Reshaping a nanobody against a Bacillota acylphosphatase

Target acylphosphatase: MTFKKKLRKFQNNYVSNKVKNTVIPKFKTSPIVRKKIIFSGKVQKVGFRFETFELANKLELKGYVKNTNNNTVELEVQGEEERIDFLIKNMINLKRAKVVDVEIVEIPLLEDESDFIIIKG

Starting nanobody: QVQLQESGGGLVQAGGSLRLSCAASGSLSSRATPGWYRQAPGKEREFVAGIDILDNTKYADSVKGRFTISRDNAKNTVYLQMNSLKPEDTAVYYCAVSSRWSRFGIERSESAYPYWGQGTQVTVSS

A model of the two together, with the target as the first chain:
């Protein structure tokens, strides 16, 4: 196992434990929506995608997260809007990263999406 | 396309209160940064209040302490509670929504808000 693989595994274990211990509030019922979200700033190579993945699954959201060629992180996420808002707030406040700008656009629902995945860039 | 509809305007005596609502509807809505603007006759449209996804708020100096912006995400609605109304608050009030959040704060420029409602008239009599 290379030094970079060892470091990634350690970081992933840290994120998994952090998300496992995150208290999920009781959400009000809210409409199912789909949003496309672009996070800008220091958001790549800081475990941002993995934390998004772990938290989105804990929130029972569907979609994907990926790094872009423009040093941003792209997220498409579908589920109850209150849960999506909680995800966004947590990612904005992620201390390991420095989120400077977020663009959020509602887009059409997808009918055949069963999970939340990381798309390797 | 985001569709925005204001309601709650009307005629009120000075010192009175009104609550404006802005409902978002249609096939697309954005909640990153909703805000309120107003335009009095013969004047430029001016920023009144905004709220971001973290619930930070910003107000024009002329309305601070009298107006409160809030939102109800479950109802897809943004509110403007207007207290201690003055004749100079007479204007058409517009709801506007930006698709962006910035670490540097809520943008006051109209160009940052691509989505606008039709407006609702507020008239404050002496």
């Amino acid at each position: 196992m290379t030094f970079k693989k060892k470091l990634r595994k350690f970081q992933n274990n840290y994120v998994s434990n952090k998300v496992k211990n995150t208290v999920i509030p009781k959400f009000k019922t809210s409409p199912i929506v789909r949003k496309k979200i672009i996070f800008s700033g220091k958001v790549q190579k800081v475990g941002f995608r993995f934390e998004t993945f772990e938290l989105a699954n804990k929130l029972e959201l569907k979609g994907y997260v990926k790094n872009t060629n423009n040093n941003t992180v792209e997220l498409e996420v579908q589920g109850e809007e209150e849960r999506i808002d909680f995800l966004i707030k947590n990612m904005i406040n992620l201390k390991r990263a420095k989120v400077v700008d977020v663009e959020i656009v509602e887009i059409p629902l997808l009918e055949d999406e069963s999970d939340f995945i990381i798309i390797k860039g | 396309q985001v569709q925005l509809q204001e309601s709650g305007g009307g005629l009120v005596q000075a010192g009175g209160s009104l609550r404006l609502s802005c409902a978002a509807s249609g096939s697309l809505s954005s909640r990153a940064t909703p805000g309120w603007y107003r335009q009095a006759p013969g004047k430029e449209r001016e920023f009144v209040a905004g709220i971001d996804i973290l619930d930070n708020t910003k107000y024009a100096d002329s309305v601070k302490g009298r107006f409160t912006i809030s939102r109800d995400n479950a109802k897809n609605t943004v509110y403007l509670q207007m207290n201690s109304l003055k004749p100079e608050d007479t204007a058409v009030y517009y709801c506007a929504v930006s698709s962006r959040w910035s670490r540097f704060g809520i943008e006051r420029s109209e160009s940052a808000y691509p989505y606008w409602g039709q407006g609702t008239q507020v008239t404050v009599s002496s």

The site spans a target helix, from Glu81 to Asn93, and a neighbouring strand, from Val100 to Glu106. The binder's CDR3 pairs with that strand backbone to backbone, CDR2 rests against the helix, and CDR1 reaches both. The structures and binding effects described here are all computed, and none has been measured.

Mutations always refer to the binder, numbered sequentially along its chain. Each step is compared with the working design, the best so far.

1. Problem: What does Trp101Val/Arg103Val do in CDR3? Solution: Predicted affinity is far lower, and no reliable pose emerges. Binder Trp101 originally lies against target Ile92, Val99, Asp101 and Val102, while binder Arg103 touches target Val100. Valine probably fills too little space here, though the two mutations cannot be separated.

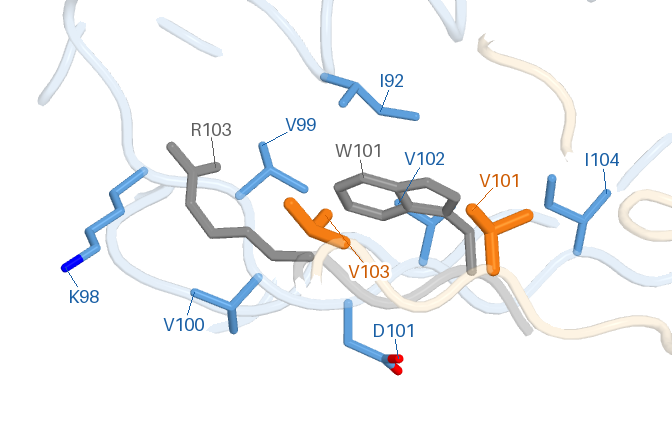
Trp101Val/Arg103Val near target Ile92 and Val99 to Val102, with old side chains gray, new ones orange and target residues blue. The close-ups each come from a single predicted structure, whose polar contacts are dashed; the text counts only contacts that most of the models share.

2. Problem: How does Ser30Glu/Ile53Thr/Arg103Phe fare? Solution: It brings a large predicted loss, with no dependable pose. Threonine is more polar than binder Ile53, which touched target Ile88, and phenylalanine removes the charge of binder Arg103. Either could matter, as could the added acid.

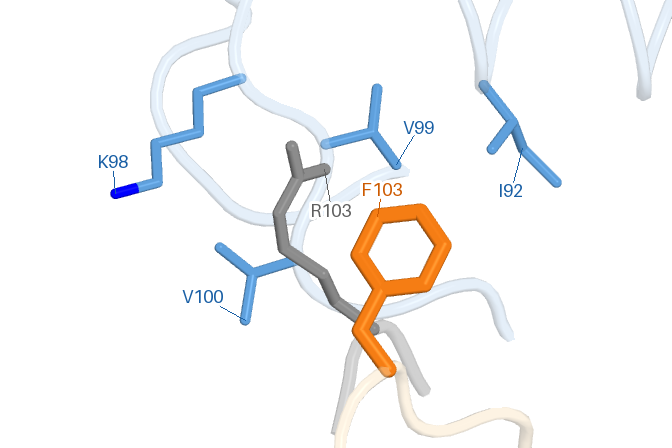
Arg103Phe, laid onto the earlier pose, near target Ile92, Lys98, Val99 and Val100.

3. Problem: What follows from Ser27Glu/Ser30Asp/Ser99Gly? Solution: The modelled interface deteriorates sharply. Binder Asp30 forms a salt bridge with target Lys35 but sits close to target Glu81, where repulsion is plausible. The pose shifts, and binder Arg31 stops nestling against that glutamate. Binder Gly99 keeps the backbone hydrogen bond to target Ile104.

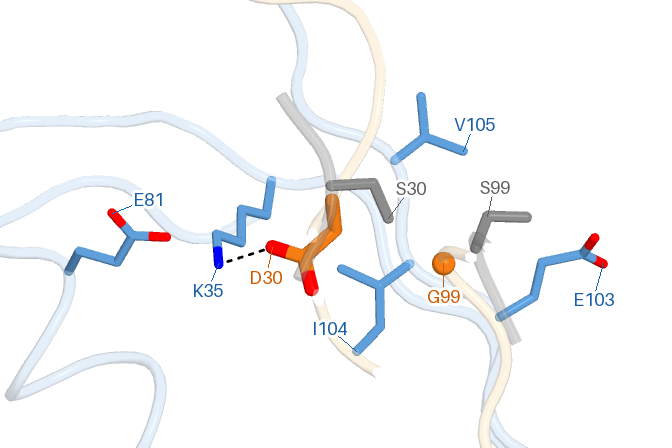
Ser99Gly and Ser30Asp with target Lys35, Glu81 and Ile104.

4. Problem: What about Ala32Pro/Ser99Asn? Solution: Predicted affinity is higher, and this becomes the working design. Binder Pro32 settles against target Ile104, where alanine made no lasting contact. Binder Asn99 keeps the backbone pairing and adds a hydrogen bond to target Glu103. Both the nonpolar contact and the polar one may contribute.

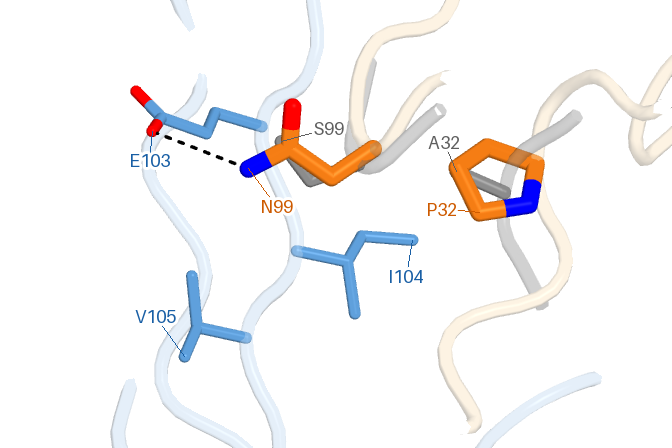
Ser99Asn and Ala32Pro beside target Glu103, Ile104 and Val105.

5. Problem: Where does Arg31Gln/Ile53Leu/Glu110Pro lead? Solution: The modelled interaction gets stronger, and all three mutations are carried forward. Binder residue 53 moves its contact from target Ile88 to Ile92, perhaps a better fit for leucine. Binder Asn99 trades its bond to target Glu103 for one to the target Ile104 backbone. Binder positions 31 and 110 have no persistent contact before or after.

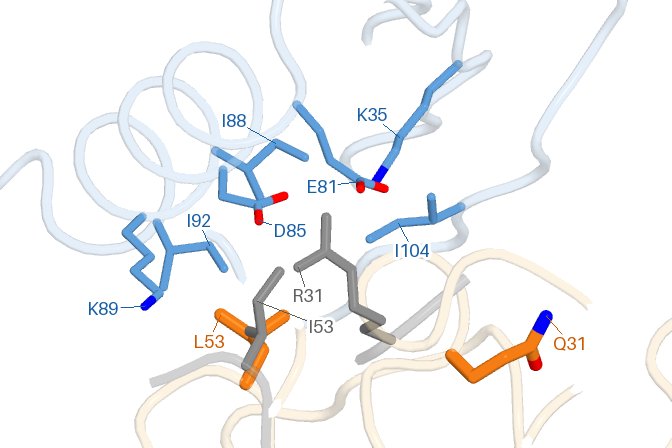
Ile53Leu and Arg31Gln with target Glu81, Asp85, Ile88, Lys89 and Ile92.

6. Problem: What is the effect of Ser30Ile/Arg103Val? Solution: Predicted affinity is lower. Binder Ser30 loses its hydrogen bond to target Lys35. Binder Val103 still pairs with target Val100, but lacks arginine's hydrogen bonds to the backbone of target Ile92 and Val99. New CDR2 contacts with the helix apparently do not compensate.

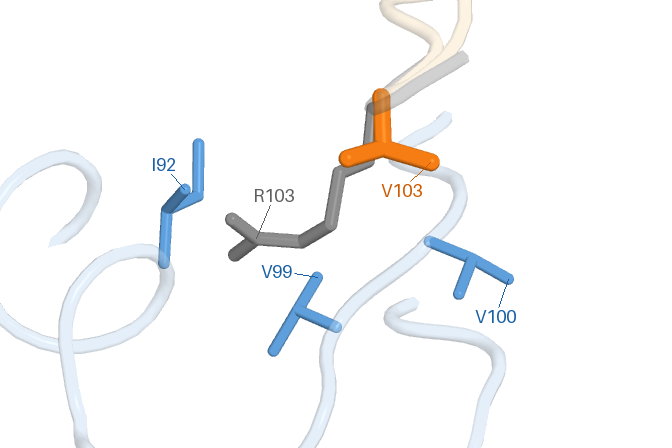
Arg103Val beside target Ile92, Val99 and Val100.

7. Problem: How does Asp55Gly/Lys58Asn/Phe104Tyr compare? Solution: Predicted affinity is essentially unchanged, so the working design stays. Neither CDR2 position holds a stable contact before or after, and binder Tyr104 leans on target Val100 as phenylalanine did.

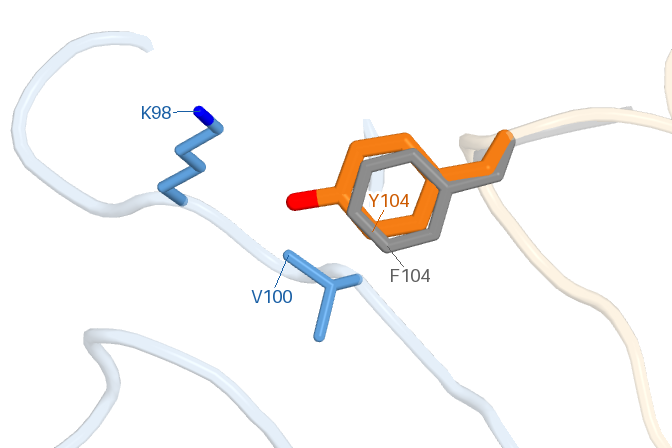
Phe104Tyr near target Lys98 and Val100.

8. Problem: And Pro34Val/Phe104Tyr/Ser109Asp? Solution: This gives a predicted gain and becomes the working design. The contacts do not explain it: binder residue 104 keeps touching target Val100, and binder positions 34 and 109 still have no lasting partner. An effect on loop shape is possible.

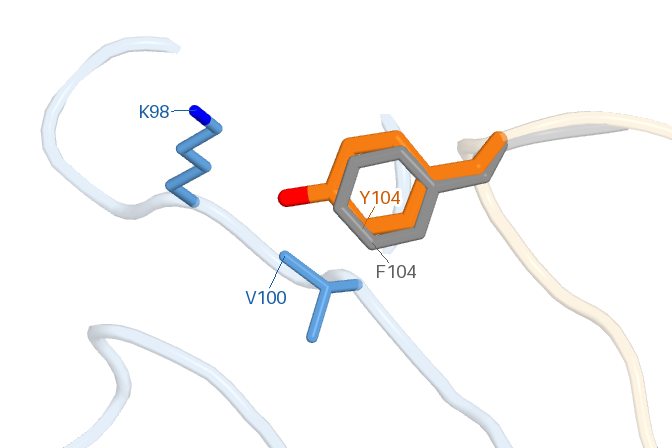
Phe104Tyr with target Lys98 and Val100.

9. Problem: What happens with Ser27Asp/Asn99Phe? Solution: The modelled interaction gets much weaker. Binder Asp27 gives up serine's hydrogen bond to target Glu81, and binder Ser29 exchanges target Asp85 for Glu106. Binder Phe99 reaches target Val105 but loses asparagine's extra bond to the target Ile104 backbone. The added nonpolar contact seems a poor trade.

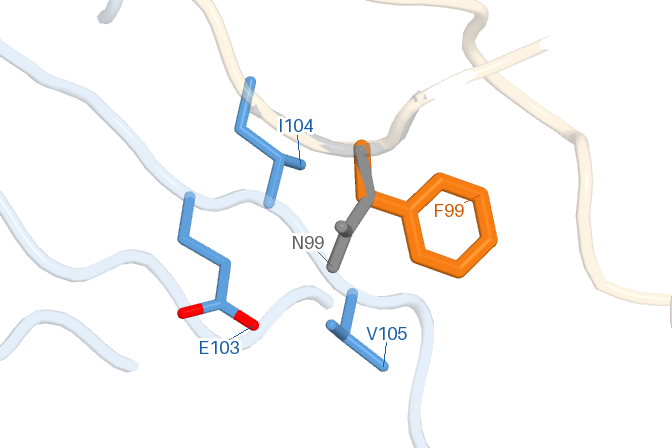
Asn99Phe beside target Glu103, Ile104 and Val105.

10. Problem: What comes of Ser30Gln/Leu53Phe? Solution: The result is a predicted loss. Binder Phe53 spreads across target Ile88, Ile92 and Ile104, and binder Gln30 bonds to target Asp85 instead of Lys35. However, binder Ser27 and Ser29 lose hydrogen bonds to target Glu81, Lys35 and Asp85. The larger side chains may be displacing CDR1.

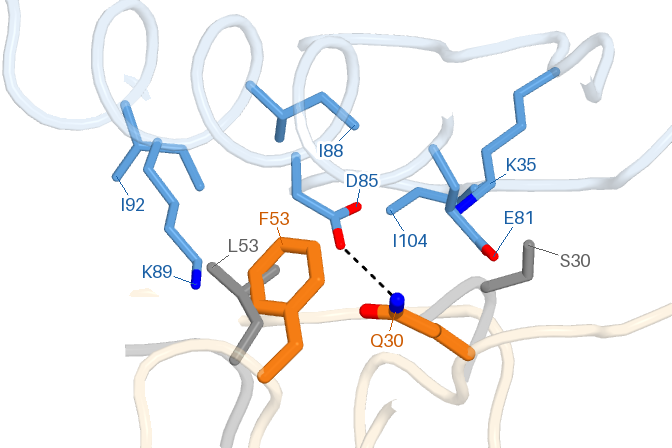
Leu53Phe and Ser30Gln among target Lys35, Asp85, Ile88, Ile92 and Ile104.

11. Problem: How does the design respond to Leu53Phe/Arg103Lys/Tyr104Asp? Solution: Predicted affinity is much lower. Binder Phe53 makes the same contacts as in the previous step. Binder Lys103 keeps the charge but loses the bonds to the backbone of target Ile92 and Val99, suggesting that arginine's branched tip matters. Binder Asp104 abandons target Val100, a nonpolar partner poorly suited to an acid.

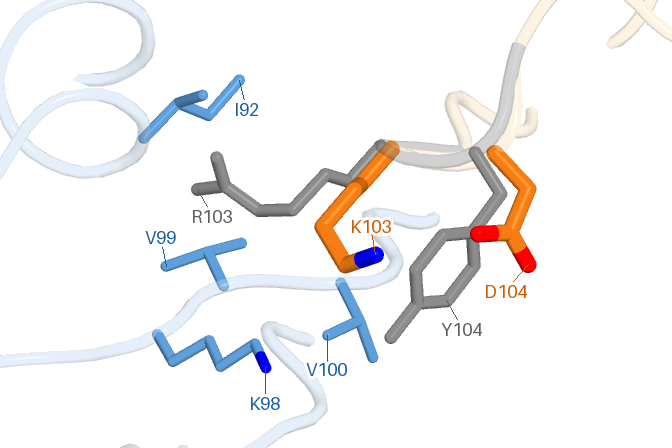
Arg103Lys and Tyr104Asp near target Ile92, Lys98, Val99 and Val100.

12. Problem: What does Ser27Trp/Arg100Lys/Arg103Tyr change? Solution: The modelled interface deteriorates badly. Binder Lys100 lacks arginine's salt bridges to target Asp101 and Glu103. Binder Tyr103 still lies against target Lys98 and Val100, but arginine's side-chain hydrogen bonds disappear. Binder Trp27 swaps a bond to target Glu81 for contact with target Glu106. These combined polar losses probably account for the drop.

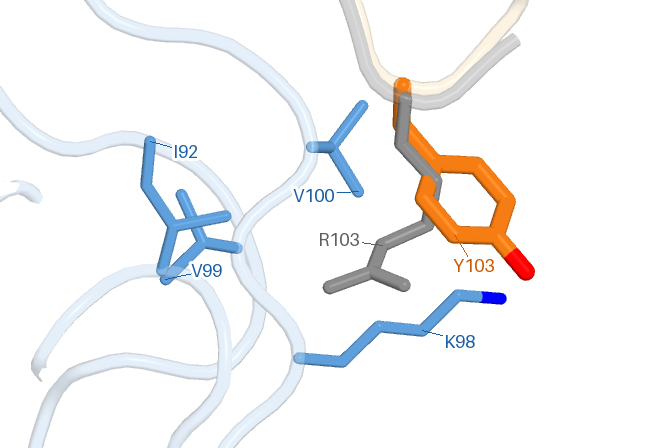
Arg103Tyr with target Ile92, Lys98, Val99 and Val100.

13. Problem: How does Ser29Lys/Ser30Arg/Leu53Val turn out? Solution: The modelled interaction gets weaker. Binder Arg30 forms salt bridges with target Glu81, Glu82 and Asp85, but binder Lys29 forfeits serine's bonds to target Lys35, Glu81 and Asp85. The shorter binder Val53 only grazes target Lys89 and Ile92. Matching charges evidently cannot offset these changes.

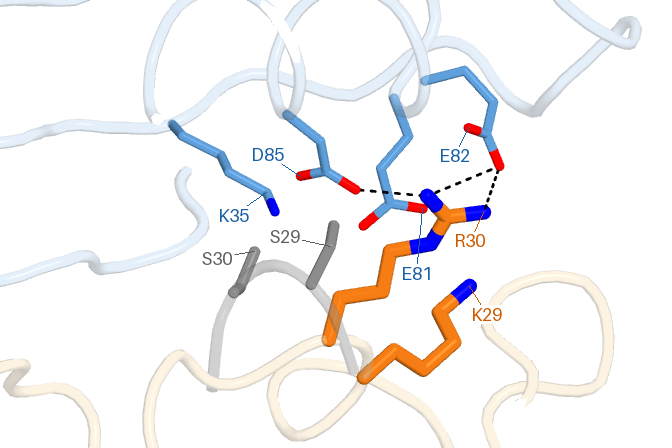
Ser30Arg and Ser29Lys near target Lys35, Glu81, Glu82 and Asp85, with the old binder laid onto the new pose.

14. Problem: What results from Leu53Ser/Trp101Ile? Solution: A large predicted loss follows, and the pose becomes uncertain. Both original side chains touched target Ile92, so shrinking them probably leaves that hydrophobic patch uncovered. As in step 1, tryptophan is not replaced alone.

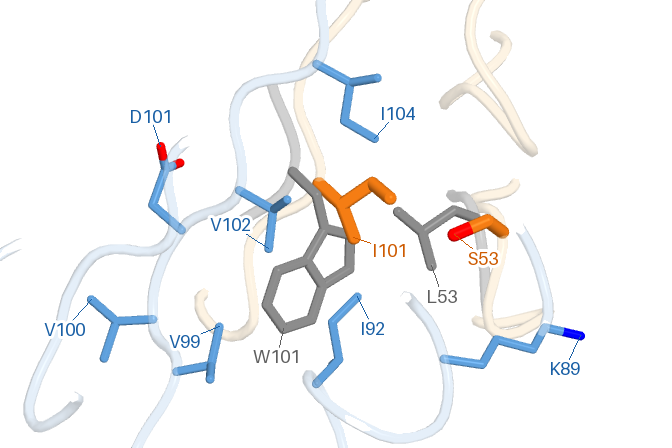
Trp101Ile and Leu53Ser around target Lys89, Ile92, Val99 and Val102.

15. Problem: What does Ser27Tyr/Ser29Asp/Ser30Gln do to CDR1? Solution: Predicted affinity is far lower. The serines' hydrogen bonds to target Lys35, Glu81 and Asp85 all vanish. Binder Tyr27 finds no lasting partner, binder Gln30 merely rests against target Glu81, and binder Asp29 brings a likely unfavorable negative charge near that same acid.

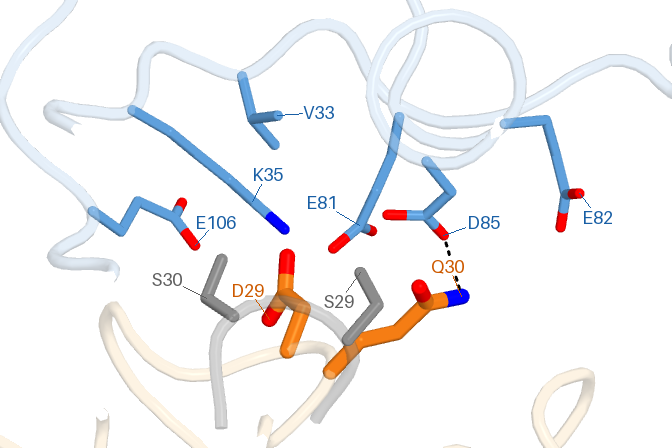
Ser29Asp and Ser30Gln near target Lys35, Glu81 and Asp85, with the old binder laid onto the new pose.

16. Problem: What is the outcome of Ser30Asp/Tyr104Phe/Asp109Ser? Solution: The modelled interface deteriorates. Binder Asp30 again bridges to target Lys35, but lies near target Glu81 and Glu106, which may repel it. Binder Phe104 retains target Val100, while binder Arg103 loses touch with target Lys98. Two mutations from step 8 are also undone, so aspartate cannot take sole blame.

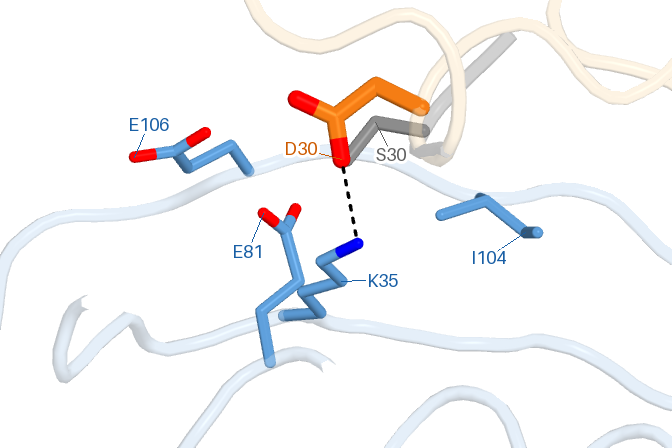
Ser30Asp with target Lys35, Glu81, Ile104 and Glu106.

The best design is the one from step 8, carrying Arg31Gln/Ala32Pro/Pro34Val/Ile53Leu/Ser99Asn/Phe104Tyr/Ser109Asp/Glu110Pro. Its predicted affinity is far higher than the starting nanobody's, and its interface is modelled with confidence.

Final nanobody: QVQLQESGGGLVQAGGSLRLSCAASGSLSSQPTVGWYRQAPGKEREFVAGIDLLDNTKYADSVKGRFTISRDNAKNTVYLQMNSLKPEDTAVYYCAVSNRWSRYGIERDPSAYPYWGQGTQVTVSS

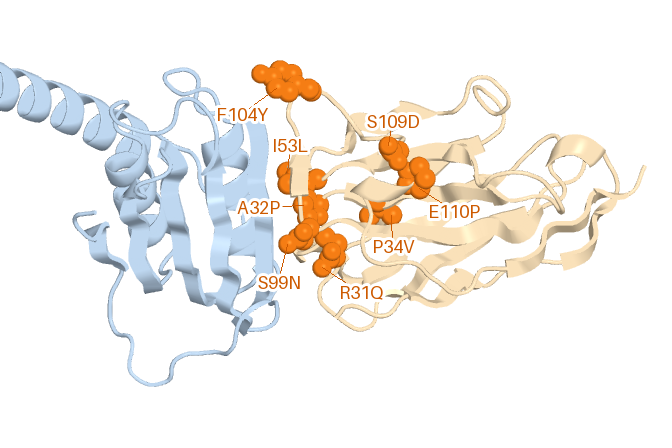
The final complex, with the target pale blue, the binder pale orange and side chains that differ from the start as orange spheres.

What does this target want? Since mutations always came in groups, individual preferences are inferences. Along the target strand, the predictions favor backbone pairing through binder Asn99, Trp101 and Arg103. They also favor tryptophan's bulk against target Ile92 and Val102, binder Arg100 facing target Asp101 and Glu103, and binder Arg103 bonding to the backbone of target Ile92 and Val99.

For the remaining nonpolar contacts, they favor binder Pro32 against target Ile104, leucines at binder positions 53 and 54 against the helix, and an aromatic ring at binder position 104 over target Val100. Around target Lys35, Glu81 and Asp85, they favor small, neutral serines at binder positions 27, 29 and 30.

They disfavor charged or bulky replacements for those serines, smaller side chains at binder positions 53 and 101, and lysine as a stand-in for either of those arginines.